Designing an antibody Fv against ClpS

The target is the bacterial ATP-dependent Clp protease adapter protein ClpS.

Target sequence: MAESPTPVATPLTTETPSTSAGDGLEARVIVYNCDCHTYQQVIGLFCECIPGMTASRAFELAWKIDHHGEAVVFTGAWKQAEEIAGKLGNGGLRVAIQ

Starting Fv, with each chain numbered sequentially from its first residue: VH: EVQLQQSGPELVQPGASVKISCKTSGYFLEYFEMHWVKQSHGKSLEWIGGIDALDDDTSYKQSFKDKATLTVDKSSSTAYMELNSLTSEDSAVYYCATLDFFYWGQGTLVTVSA VL: DILLTQSPAILSVSPGERVSFSCRASQSVKNSLHWFQQRINGSPRLLIEYASTLQSGIPSRFSGSGSGTDFTLTINSVESEDIADYYCQQDYYTPSTFGSGTKLEIK

Backbone model:
Amino acid sequence: MAESPTPVATPLTTETPSTSAGDGLEARVIVYNCDCHTYQQVIGLFCECIPGMTASRAFELAWKIDHHGEAVVFTGAWKQAEEIAGKLGNGGLRVAIQ
Amino acid sequence: EVQLQQSGPELVQPGASVKISCKTSGYFLEYFEMHWVKQSHGKSLEWIGGIDALDDDTSYKQSFKDKATLTVDKSSSTAYMELNSLTSEDSAVYYCATLDFFYWGQGTLVTVSA
Amino acid sequence: DILLTQSPAILSVSPGERVSFSCRASQSVKNSLHWFQQRINGSPRLLIEYASTLQSGIPSRFSGSGSGTDFTLTINSVESEDIADYYCQQDYYTPSTFGSGTKLEIK
């Protein structure tokens, strides 16, 4: 099945304390490299989906993903991270929330 | 491979100016914001400012606004920091760094002596 | 400006020991805390981004944790090549600031 091919944002789990078991509910949105998008497509998605993103910053992140395999593209509240990850995933990017 | 190659050490008198270069290779300079960092002997790292090479937009820590001037020359793929009115407090190693501080130059020692 | 206090100033351990570096911020910097290694005569080297994201090329013995004001860098089995100064950095607030540093010595 898939289910519908709709991307699924990773839900927050609080059952197991992590080494960062702080009370800050800060999340990170991580995008992983794939050969499925051009730089222009990735930059467009970042600028469209991530608040405050500039084309210059989006390019920096795309380059980092391409050469280092992944990058943190957003940090903030968990609810906002879920919205951003969902939009990026709808664009076909490989996304995780941590 | 990305490289940031800084100009060599400077021994200068108080009141002089110095211009440190940071030549980039392995990428185009306009791809990333360039940051400059000061490290005084026995002290931690201190952010001076950054420059977006695409549009030459600069930002500075307030204490360095009248001390440092950041520029870029895209044709030579080189970023510059000029330090003016040097005093002994400016004696330090100065670094350029890019891609969110992942890539660093080798550092430039500036020594201000009488 | 955000003050980052690192403690202790010097850690002296034997090879193979687990060691932890502490960084405390004067107010919450959320997850925007990063860790650097600097060997003698070397440039800083980014180890950890956003509290816990291990950077490309960094050995898996390094890990980071924490959020808000209290952060920890851990080396689970220290090797001789880990002799260095370690710095934390925040960039949640402008200007970005660095901690005072912790020197790691190997007995």
């Amino acid at each position: 099945m898939a289910e519908s091919p709709t991307p699924v944002a990773t839900p927050l789990t609080t059952e197991t304390p992590s080494t960062s078991a702080g009370d800050g509910l800060e999340a990170r949105v991580i995008v992983y490299n794939c050969d499925c998008h051009t730089y222009q497509q990735v930059i467009g998605l970042f600028c469209e989906c991530i608040p405050g993103m500039t084309a210059s910053r989006a390019f920096e992140l795309a380059w980092k993903i391409d050469h280092h395999g992944e990058a943190v593209v957003f940090t903030g509240a968990w609810k906002q991270a879920e919205e951003i990850a969902g939009k990026l995933g709808n664009g076909g990017l490989r996304v995780a929330i941590q | 491979e990305v490289q940031l190659q800084q100009s060599g050490p400077e021994l200068v008198q108080p009141g002089a100016s110095v211009k440190i270069s940071c030549k980039t290779s392995g990428y185009f300079l306009e791809y990333f914001e360039m940051h400059w960092v000061k490290q005084s002997h026995g002290k931690s790292l201190e952010w001076i400012g950054g420059i977006d090479a695409l549009d030459d937009d600069t930002s500075y820590k307030q204490s360095f606004k009248d001390k440092a001037t950041l520029t870029v020359d895209k044709s030579s793929s080189t970023a510059y920091m000029e330090l003016n009115s040097l005093t002994s407090e400016d004696s330090a190693v100065y670094y350029c760094a890019t891609l969110d501080f992942f890539y660093w130059g080798q550092g430039t020692l500036v020594t201000v002596s009488a | 400006d955000i003050l980052l206090t690192q403690s202790p100033a010097i850690l002296s351990v034997s090879p193979g020991e687990r060691v932890s570096f502490s960084c405390r911020a004067s107010q919450s910097v959320k997850n925007s805390l990063h860790w650097f290694q600097q060997r003698i005569n070397g440039s800083p080297r980014l180890l950890i981004e956003y509290a816990s994201t291990l950077q490309s090329g960094i050995p898996s013995r390094f890990s980071g944790s924490g959020s808000g004001t209290d952060f920890t860098l851990t080396i689970n089995s220290v090797e001789s090549e880990d002799i260095a100064d370690y710095y934390c950095q925040q960039d949640y607030y402008t200007p970005s600031t660095f901690g005072s540093g912790t020197k790691l010595e190997i007995k």

All structures and outcomes here are computed by a structural model, so they are plausible predictions that no measurement has checked.

1. What happens when the starting design takes heavy-chain Y31R + light-chain N31D + S52D? Predicted binding is weaker. Heavy-chain Y31, in CDR-H1, had rested against the target's helical residues F59 and W63. Light-chain N31, in CDR-L1, had hydrogen-bonded to the backbone of target E26, and S52, in CDR-L2, to target R28, both on a strand. The variant cannot be placed reliably, so its contacts are unknown. Losing an aromatic ring and putting an acid beside E26 are both possible costs. The starting sequence remains the working design.

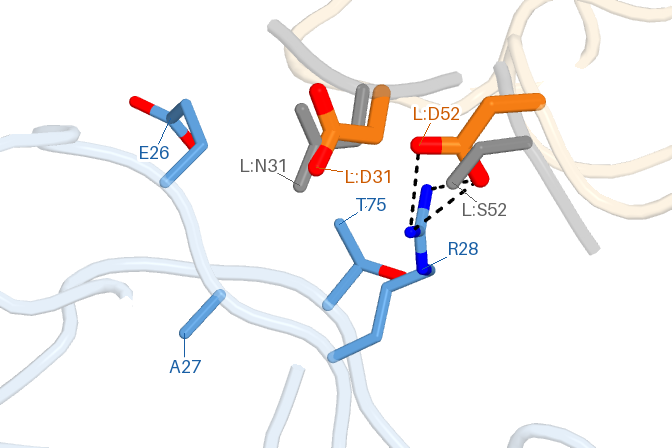
Light-chain N31D + S52D near target E26, A27, R28 and T75, with old side chains in gray, new ones in orange and target residues in blue. Dashes in these pictures mark polar contacts in a single prediction; only those that persist from model to model count as bonds in the text.

2. How does heavy-chain Y31F + light-chain N31D fare? Again, predicted binding is weaker, and the model settles on no clear arrangement. Phenylalanine retains the ring that met target F59 and W63, giving up only a hydroxyl. Suspicion therefore falls on light-chain N31D, shared with the previous trial, whose negative charge could repel target E26. It is not tested alone, so this is an inference. Neither substitution is kept.

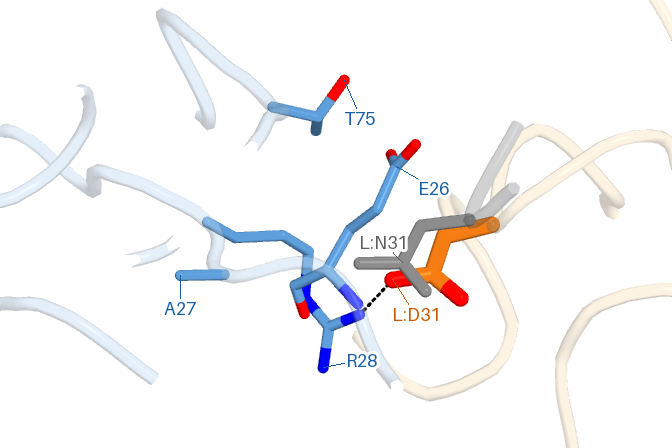
Light-chain N31D with target E26, A27, R28 and T75.

3. What comes of heavy-chain L99Q + light-chain S52V + T53N? Predicted binding is much weaker. Heavy-chain L99, in CDR-H3, had lain against target W63 and K64, while light-chain T53, in CDR-L2, touched target V72. Glutamine and asparagine bring polar amides to these largely nonpolar contacts, and valine cannot make the hydrogen bond from light-chain S52 to target R28. With no trustworthy structure for the variant, these costs cannot be separated. The working design is unchanged.

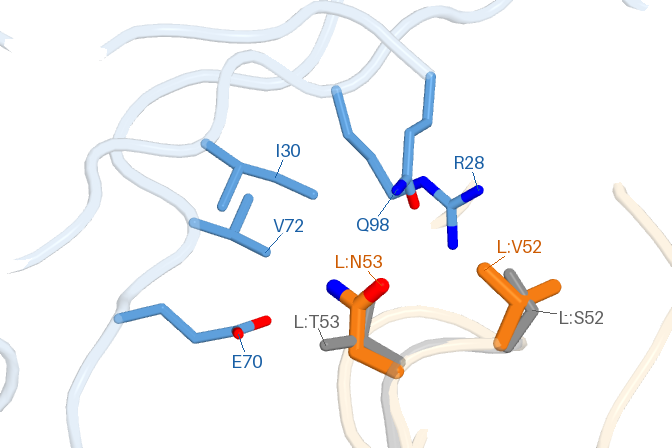
Light-chain T53N + S52V, laid onto the earlier design's pose, with target R28, I30, E70, V72 and Q98.

4. What about heavy-chain F32N + D52V + F102N + light-chain K30D? The set leaves predicted binding far weaker and the binder's position uncertain. In the heavy chain, F32 in CDR-H1 had covered target E60 and W63, F102 in CDR-H3 had met target H68, and D52 in CDR-H2 had only grazed target S56. Small amides in place of the rings probably leave this helical surface poorly covered. Light-chain K30D also turns a positive neighbor of target E26 into a negative one. All are discarded.

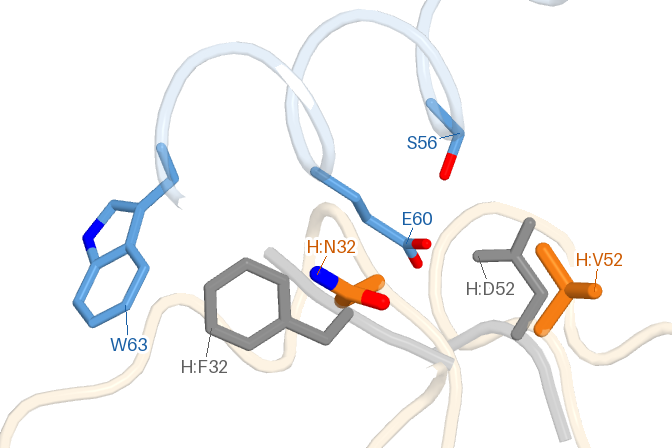
Heavy-chain F32N + D52V, laid onto the earlier design's pose, with target S56, E60 and W63.

5. Where does heavy-chain D100W + light-chain T53Q lead? It leads to much weaker predicted binding. Heavy-chain D100, in CDR-H3, had formed salt bridges with target R57 and K64, despite sitting close to the like-charged target E60. Tryptophan cannot pair with those positive charges and needs far more room. Light-chain Q53 meanwhile puts a longer polar group where threonine met target V72. The lost salt bridges are a likely cause, although no dependable pose is available to confirm it. The working design stays.

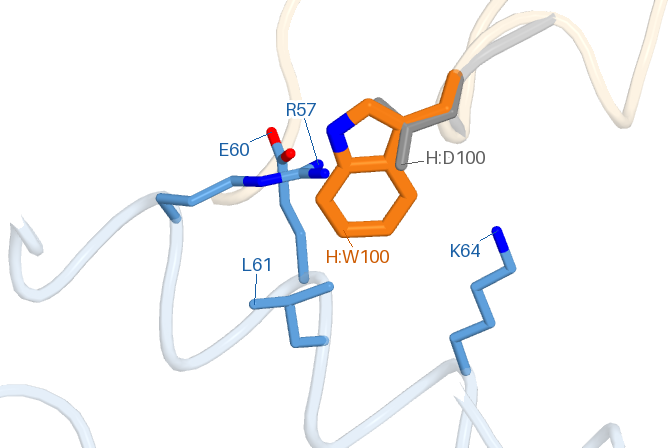
Heavy-chain D100W, laid onto the earlier design's pose, with target R57, E60, L61 and K64.

6. What is the effect of heavy-chain E33N + light-chain S52L? Predicted binding is stronger. Light-chain L52 gives up serine's hydrogen bond to target R28 and instead nestles against R28 and A21. Nearby, light-chain N31 gains contact with R28, and T53 a hydrogen bond to target Q98. Heavy-chain position 33, in CDR-H1, only skims target E60 before and after, but asparagine removes a negative charge near that acid. Better packing, less repulsion or both could explain the gain. Both substitutions enter the working design.

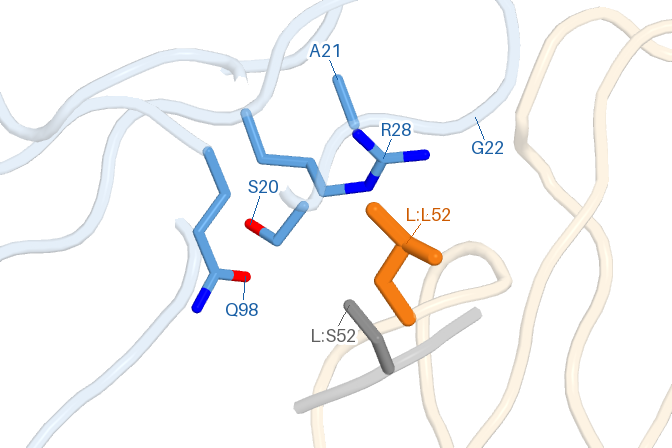
Light-chain S52L with target S20, A21, G22, R28 and Q98.

7. How does the design respond to heavy-chain F32R + D100S + light-chain A51V? Predicted binding weakens. Heavy-chain R32 loses the ring's contact with target W63 and hardly reaches E60, while S100 offers a hydrogen bond to target R57 in place of the salt bridges to R57 and K64. Heavy-chain Y31 also leaves W63, and Y103 leaves target H68. New hydrogen bonds from heavy-chain N33 to target E60 and D52 to target S56 apparently do not compensate. Light-chain position 51, in CDR-L2, stays at the fringe of target R28, so the heavy-chain changes are the likelier cause. Nothing is carried forward.

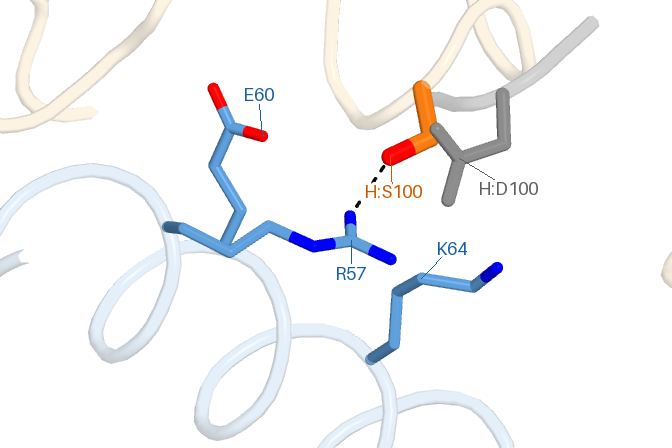
Heavy-chain D100S with target R57, E60 and K64.

8. What does light-chain N31L + T53L do? The pair makes predicted binding stronger. Light-chain N31 had been touching target E26 and R28 and hydrogen-bonding to T75; leucine drops that bond and lies along E26, A27 and R28. Light-chain L53 likewise gives up the hydrogen bond to target Q98, keeping contact with V72 and adding I30. Light-chain Y50 loses some packing with R28. The strands appear to reward nonpolar coverage, which even charged residues can accept along their carbon stems. Both leucines are kept, with their separate shares unknown.

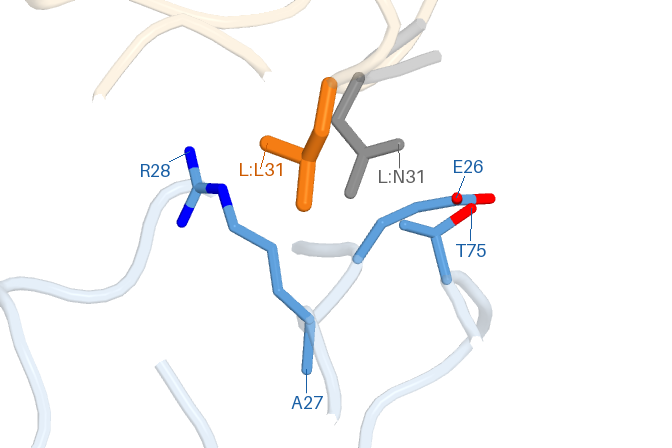
Light-chain N31L with target E26, A27, R28 and T75.

9. What follows from heavy-chain L99I + light-chain L31E + Y50V? Predicted binding is far weaker, and the binder shifts on the target. Light-chain E31 loses target A27 and brings a negative charge close to E26, echoing the aspartate tried here earlier. Light-chain V50, in CDR-L2, keeps the backbone hydrogen bond to target R28 and touches R28 and V72, but no longer reaches T75. Heavy-chain I99 retains target W63 and loses K64. Other contacts slip too, including heavy-chain Y103 with W63. Repulsion and reduced coverage plausibly add up, and the working design stands.

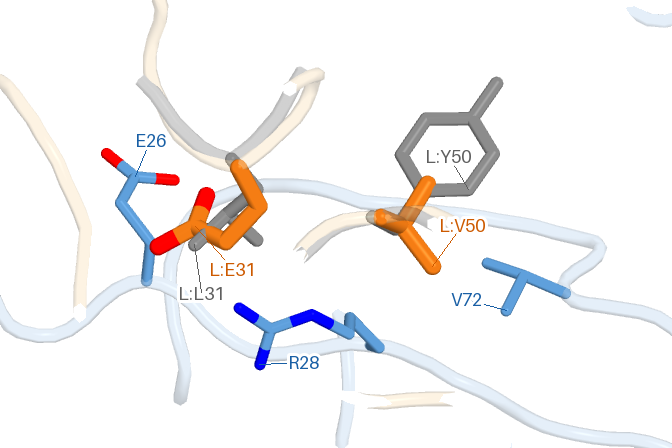
Light-chain L31E + Y50V with target E26, R28 and V72, the old binder laid onto the new pose.

10. How does heavy-chain Y31T + D100R + light-chain Y50F + L53V turn out? Much weaker binding is predicted, with no reliable placement of the Fv. The clearest suspect is heavy-chain R100, a positive charge where aspartate had paired with target R57 and K64. Heavy-chain T31 also lacks the ring that met target F59. Light-chain V53 is shorter than the leucine that touched target I30 and V72, and F50 removes a hydroxyl from the ring beside target V72 and T75. None is adopted.

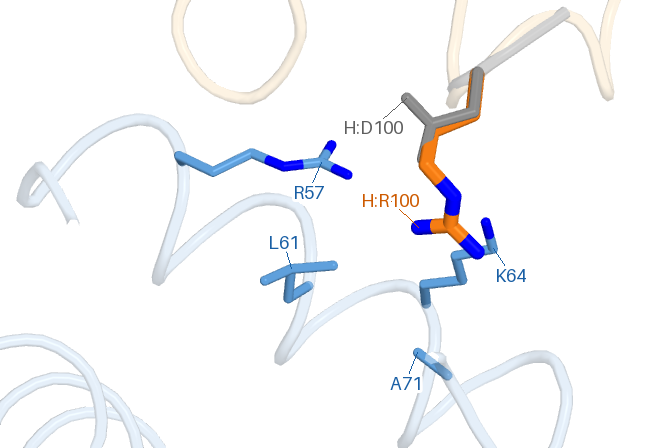
Heavy-chain D100R, laid onto the earlier design's pose, with target R57, L61, K64 and A71.

11. What results from light-chain K30S + S32N + L52D + Y92R? Predicted binding becomes stronger. In CDR-L1, S30 adds a hydrogen bond to target E26, which lysine had merely rested against. N32 hydrogen-bonds to target T75, which serine had scarcely reached, and so does R92 in CDR-L3, where tyrosine had no steady contact. Light-chain D52 replaces leucine's packing against target R28 with a salt bridge, while L53 loses target V72. The new polar pairings probably outweigh that loss, and the whole set joins the working design. Aspartate at light-chain 52 also appeared in trial 1, a reminder that a losing combination does not condemn each of its members.

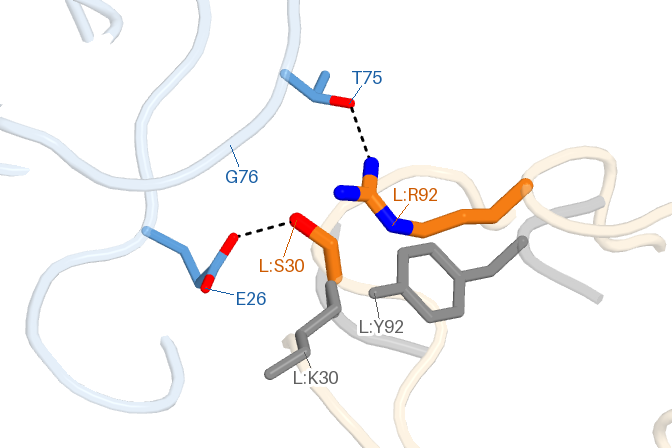
Light-chain K30S + Y92R with target E26, T75 and G76.

12. What happens with heavy-chain F28P + F102E? Predicted binding is about the same. In CDR-H1, P28 touches target W63, where phenylalanine had no lasting contact, and neighboring Y27 meets W63 too. Heavy-chain E102 stays against target H68 and adds a hydrogen bond to it, but heavy-chain Y103 loses its own bond to H68. That exchange may cancel out, though the contacts do not explain why the extra packing brings no gain. The working design is left as it is.

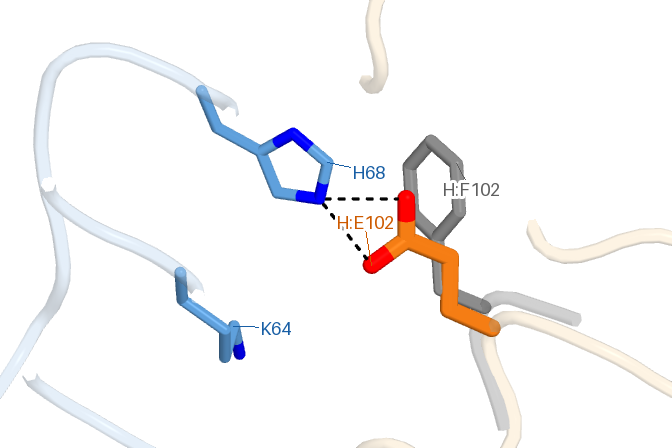
Heavy-chain F102E with target K64 and H68.

13. And what of heavy-chain F32M + D100E + F102E? Here predicted binding is stronger, with a shift in pose. Flexible heavy-chain M32 keeps target E60 and W63 and also reaches F59. The longer E100 preserves the salt bridges to target R57 and K64 without the close approach to E60. E102 again takes over the hydrogen bond to target H68 from Y103. Heavy-chain Y27 and F28 now touch W63, and N33 hydrogen-bonds to target S56. Since F102E was part of the unchanged outcome in trial 12, better packing and relieved repulsion seem the likelier sources of the gain. All three substitutions are carried forward.

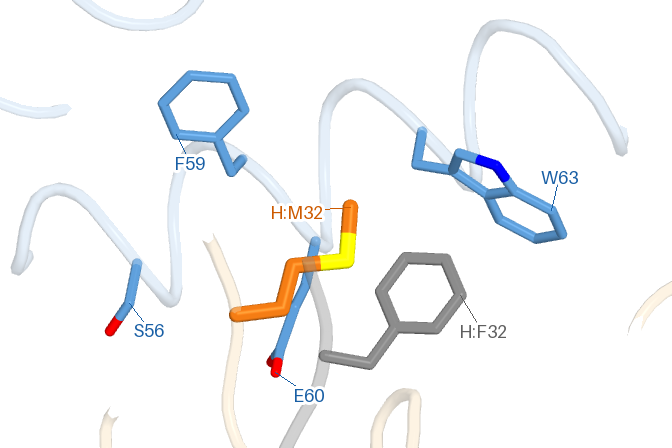
Heavy-chain F32M with target S56, F59, E60 and W63.

14. How does heavy-chain E102Q + light-chain L53D compare? Weaker binding is predicted, and the pose moves. Heavy-chain Q102 loses the hydrogen bond to target H68 and only brushes H68 and K64, suggesting that a neutral amide serves less well here than the acid. Light-chain L53 had by now been resting on target R28; aspartate loses that contact and sits near the like-charged target E70. Either change could be responsible, and neither is kept.

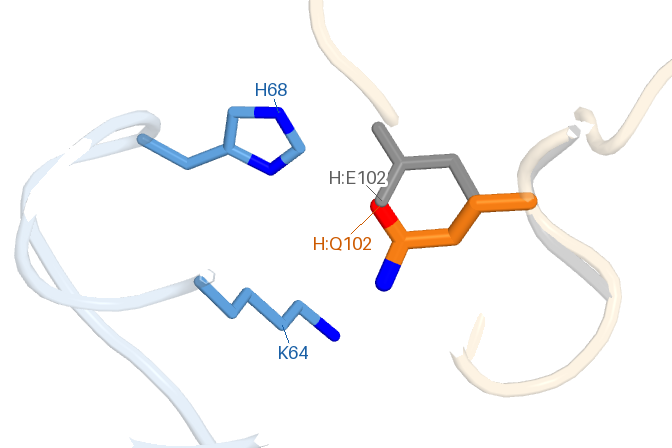
Heavy-chain E102Q with target K64 and H68, the old binder laid onto the new pose.

15. What does heavy-chain E102N + light-chain S30H + Y50Q + R92Y bring? Predicted binding is much weaker, and the binder repositions. Heavy-chain N102 makes only glancing contact with target H68 and K64, though Y103 regains its hold on H68. Light-chain Y92 loses arginine's hydrogen bond to target T75. Light-chain Q50 still contacts target R28 and V72, but exchanges ring packing on T75 for a hydrogen bond, and H30 maintains the bond to target E26. Losses at H68 and T75 may contribute, but the contacts do not fully account for so large a drop. The set is rejected.

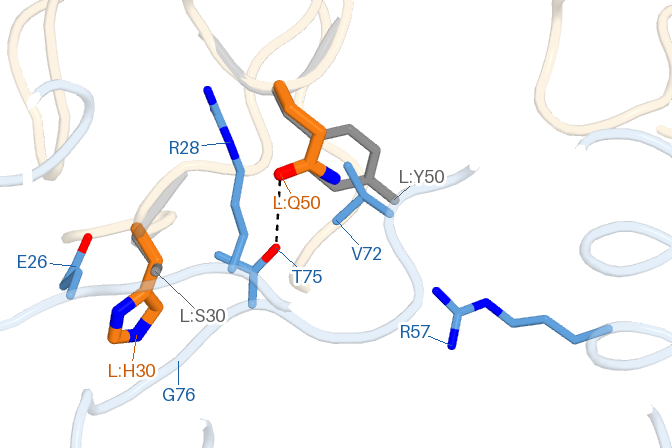
Light-chain Y50Q + S30H with target E26, R28, R57, V72, T75 and G76.

The best design is the one from trial 13, with a confidently modelled interface and far stronger predicted binding than the start. It carries heavy-chain F32M + E33N + D100E + F102E and light-chain K30S + N31L + S32N + S52D + T53L + Y92R.

Final sequence: VH: EVQLQQSGPELVQPGASVKISCKTSGYFLEYMNMHWVKQSHGKSLEWIGGIDALDDDTSYKQSFKDKATLTVDKSSSTAYMELNSLTSEDSAVYYCATLEFEYWGQGTLVTVSA VL: DILLTQSPAILSVSPGERVSFSCRASQSVSLNLHWFQQRINGSPRLLIEYADLLQSGIPSRFSGSGSGTDFTLTINSVESEDIADYYCQQDRYTPSTFGSGTKLEIK

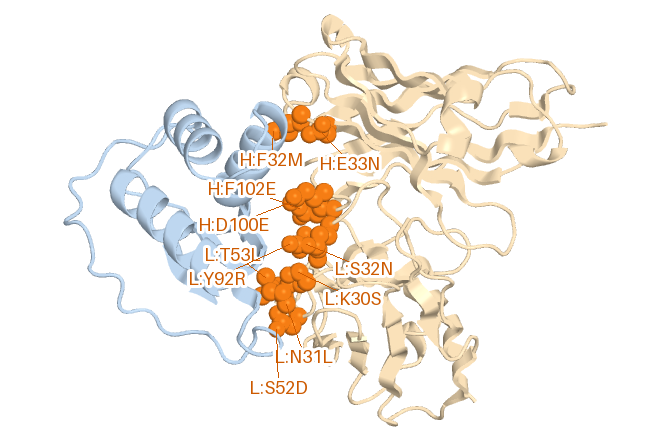
The whole final complex, with the target in pale blue, the binder in pale orange and side chains that differ from the start as orange spheres.

What does ClpS want from a binder? On its helical surface, the predictions favor aromatic and other nonpolar side chains around target F59 and W63, supplied by heavy-chain Y27, F28, Y31, M32, L99 and Y103. They favor an acid at heavy-chain 100, with glutamate reaching target R57 and K64 while avoiding E60, and light-chain E49 also pairing with K64. Neutral heavy-chain N33 suits target S56 and E60, and glutamate or phenylalanine at heavy-chain 102 suits target H68.

On the strands, the predictions favor leucine at light-chain 31 and 53, tyrosine at 50 over target V72 and T75, and aspartate at 52 facing target R28. Around these, light-chain S30 hydrogen-bonds to target E26, and N32 and R92 to target T75.

The predictions disfavor acids near target E26 or E70, loss of the negative charge at heavy-chain 100, polar replacements at heavy-chain 32 and 99, amides at heavy-chain 102, and loss of the ring at light-chain 50. Because every trial combines substitutions, each of these preferences is an inference from groups of changes.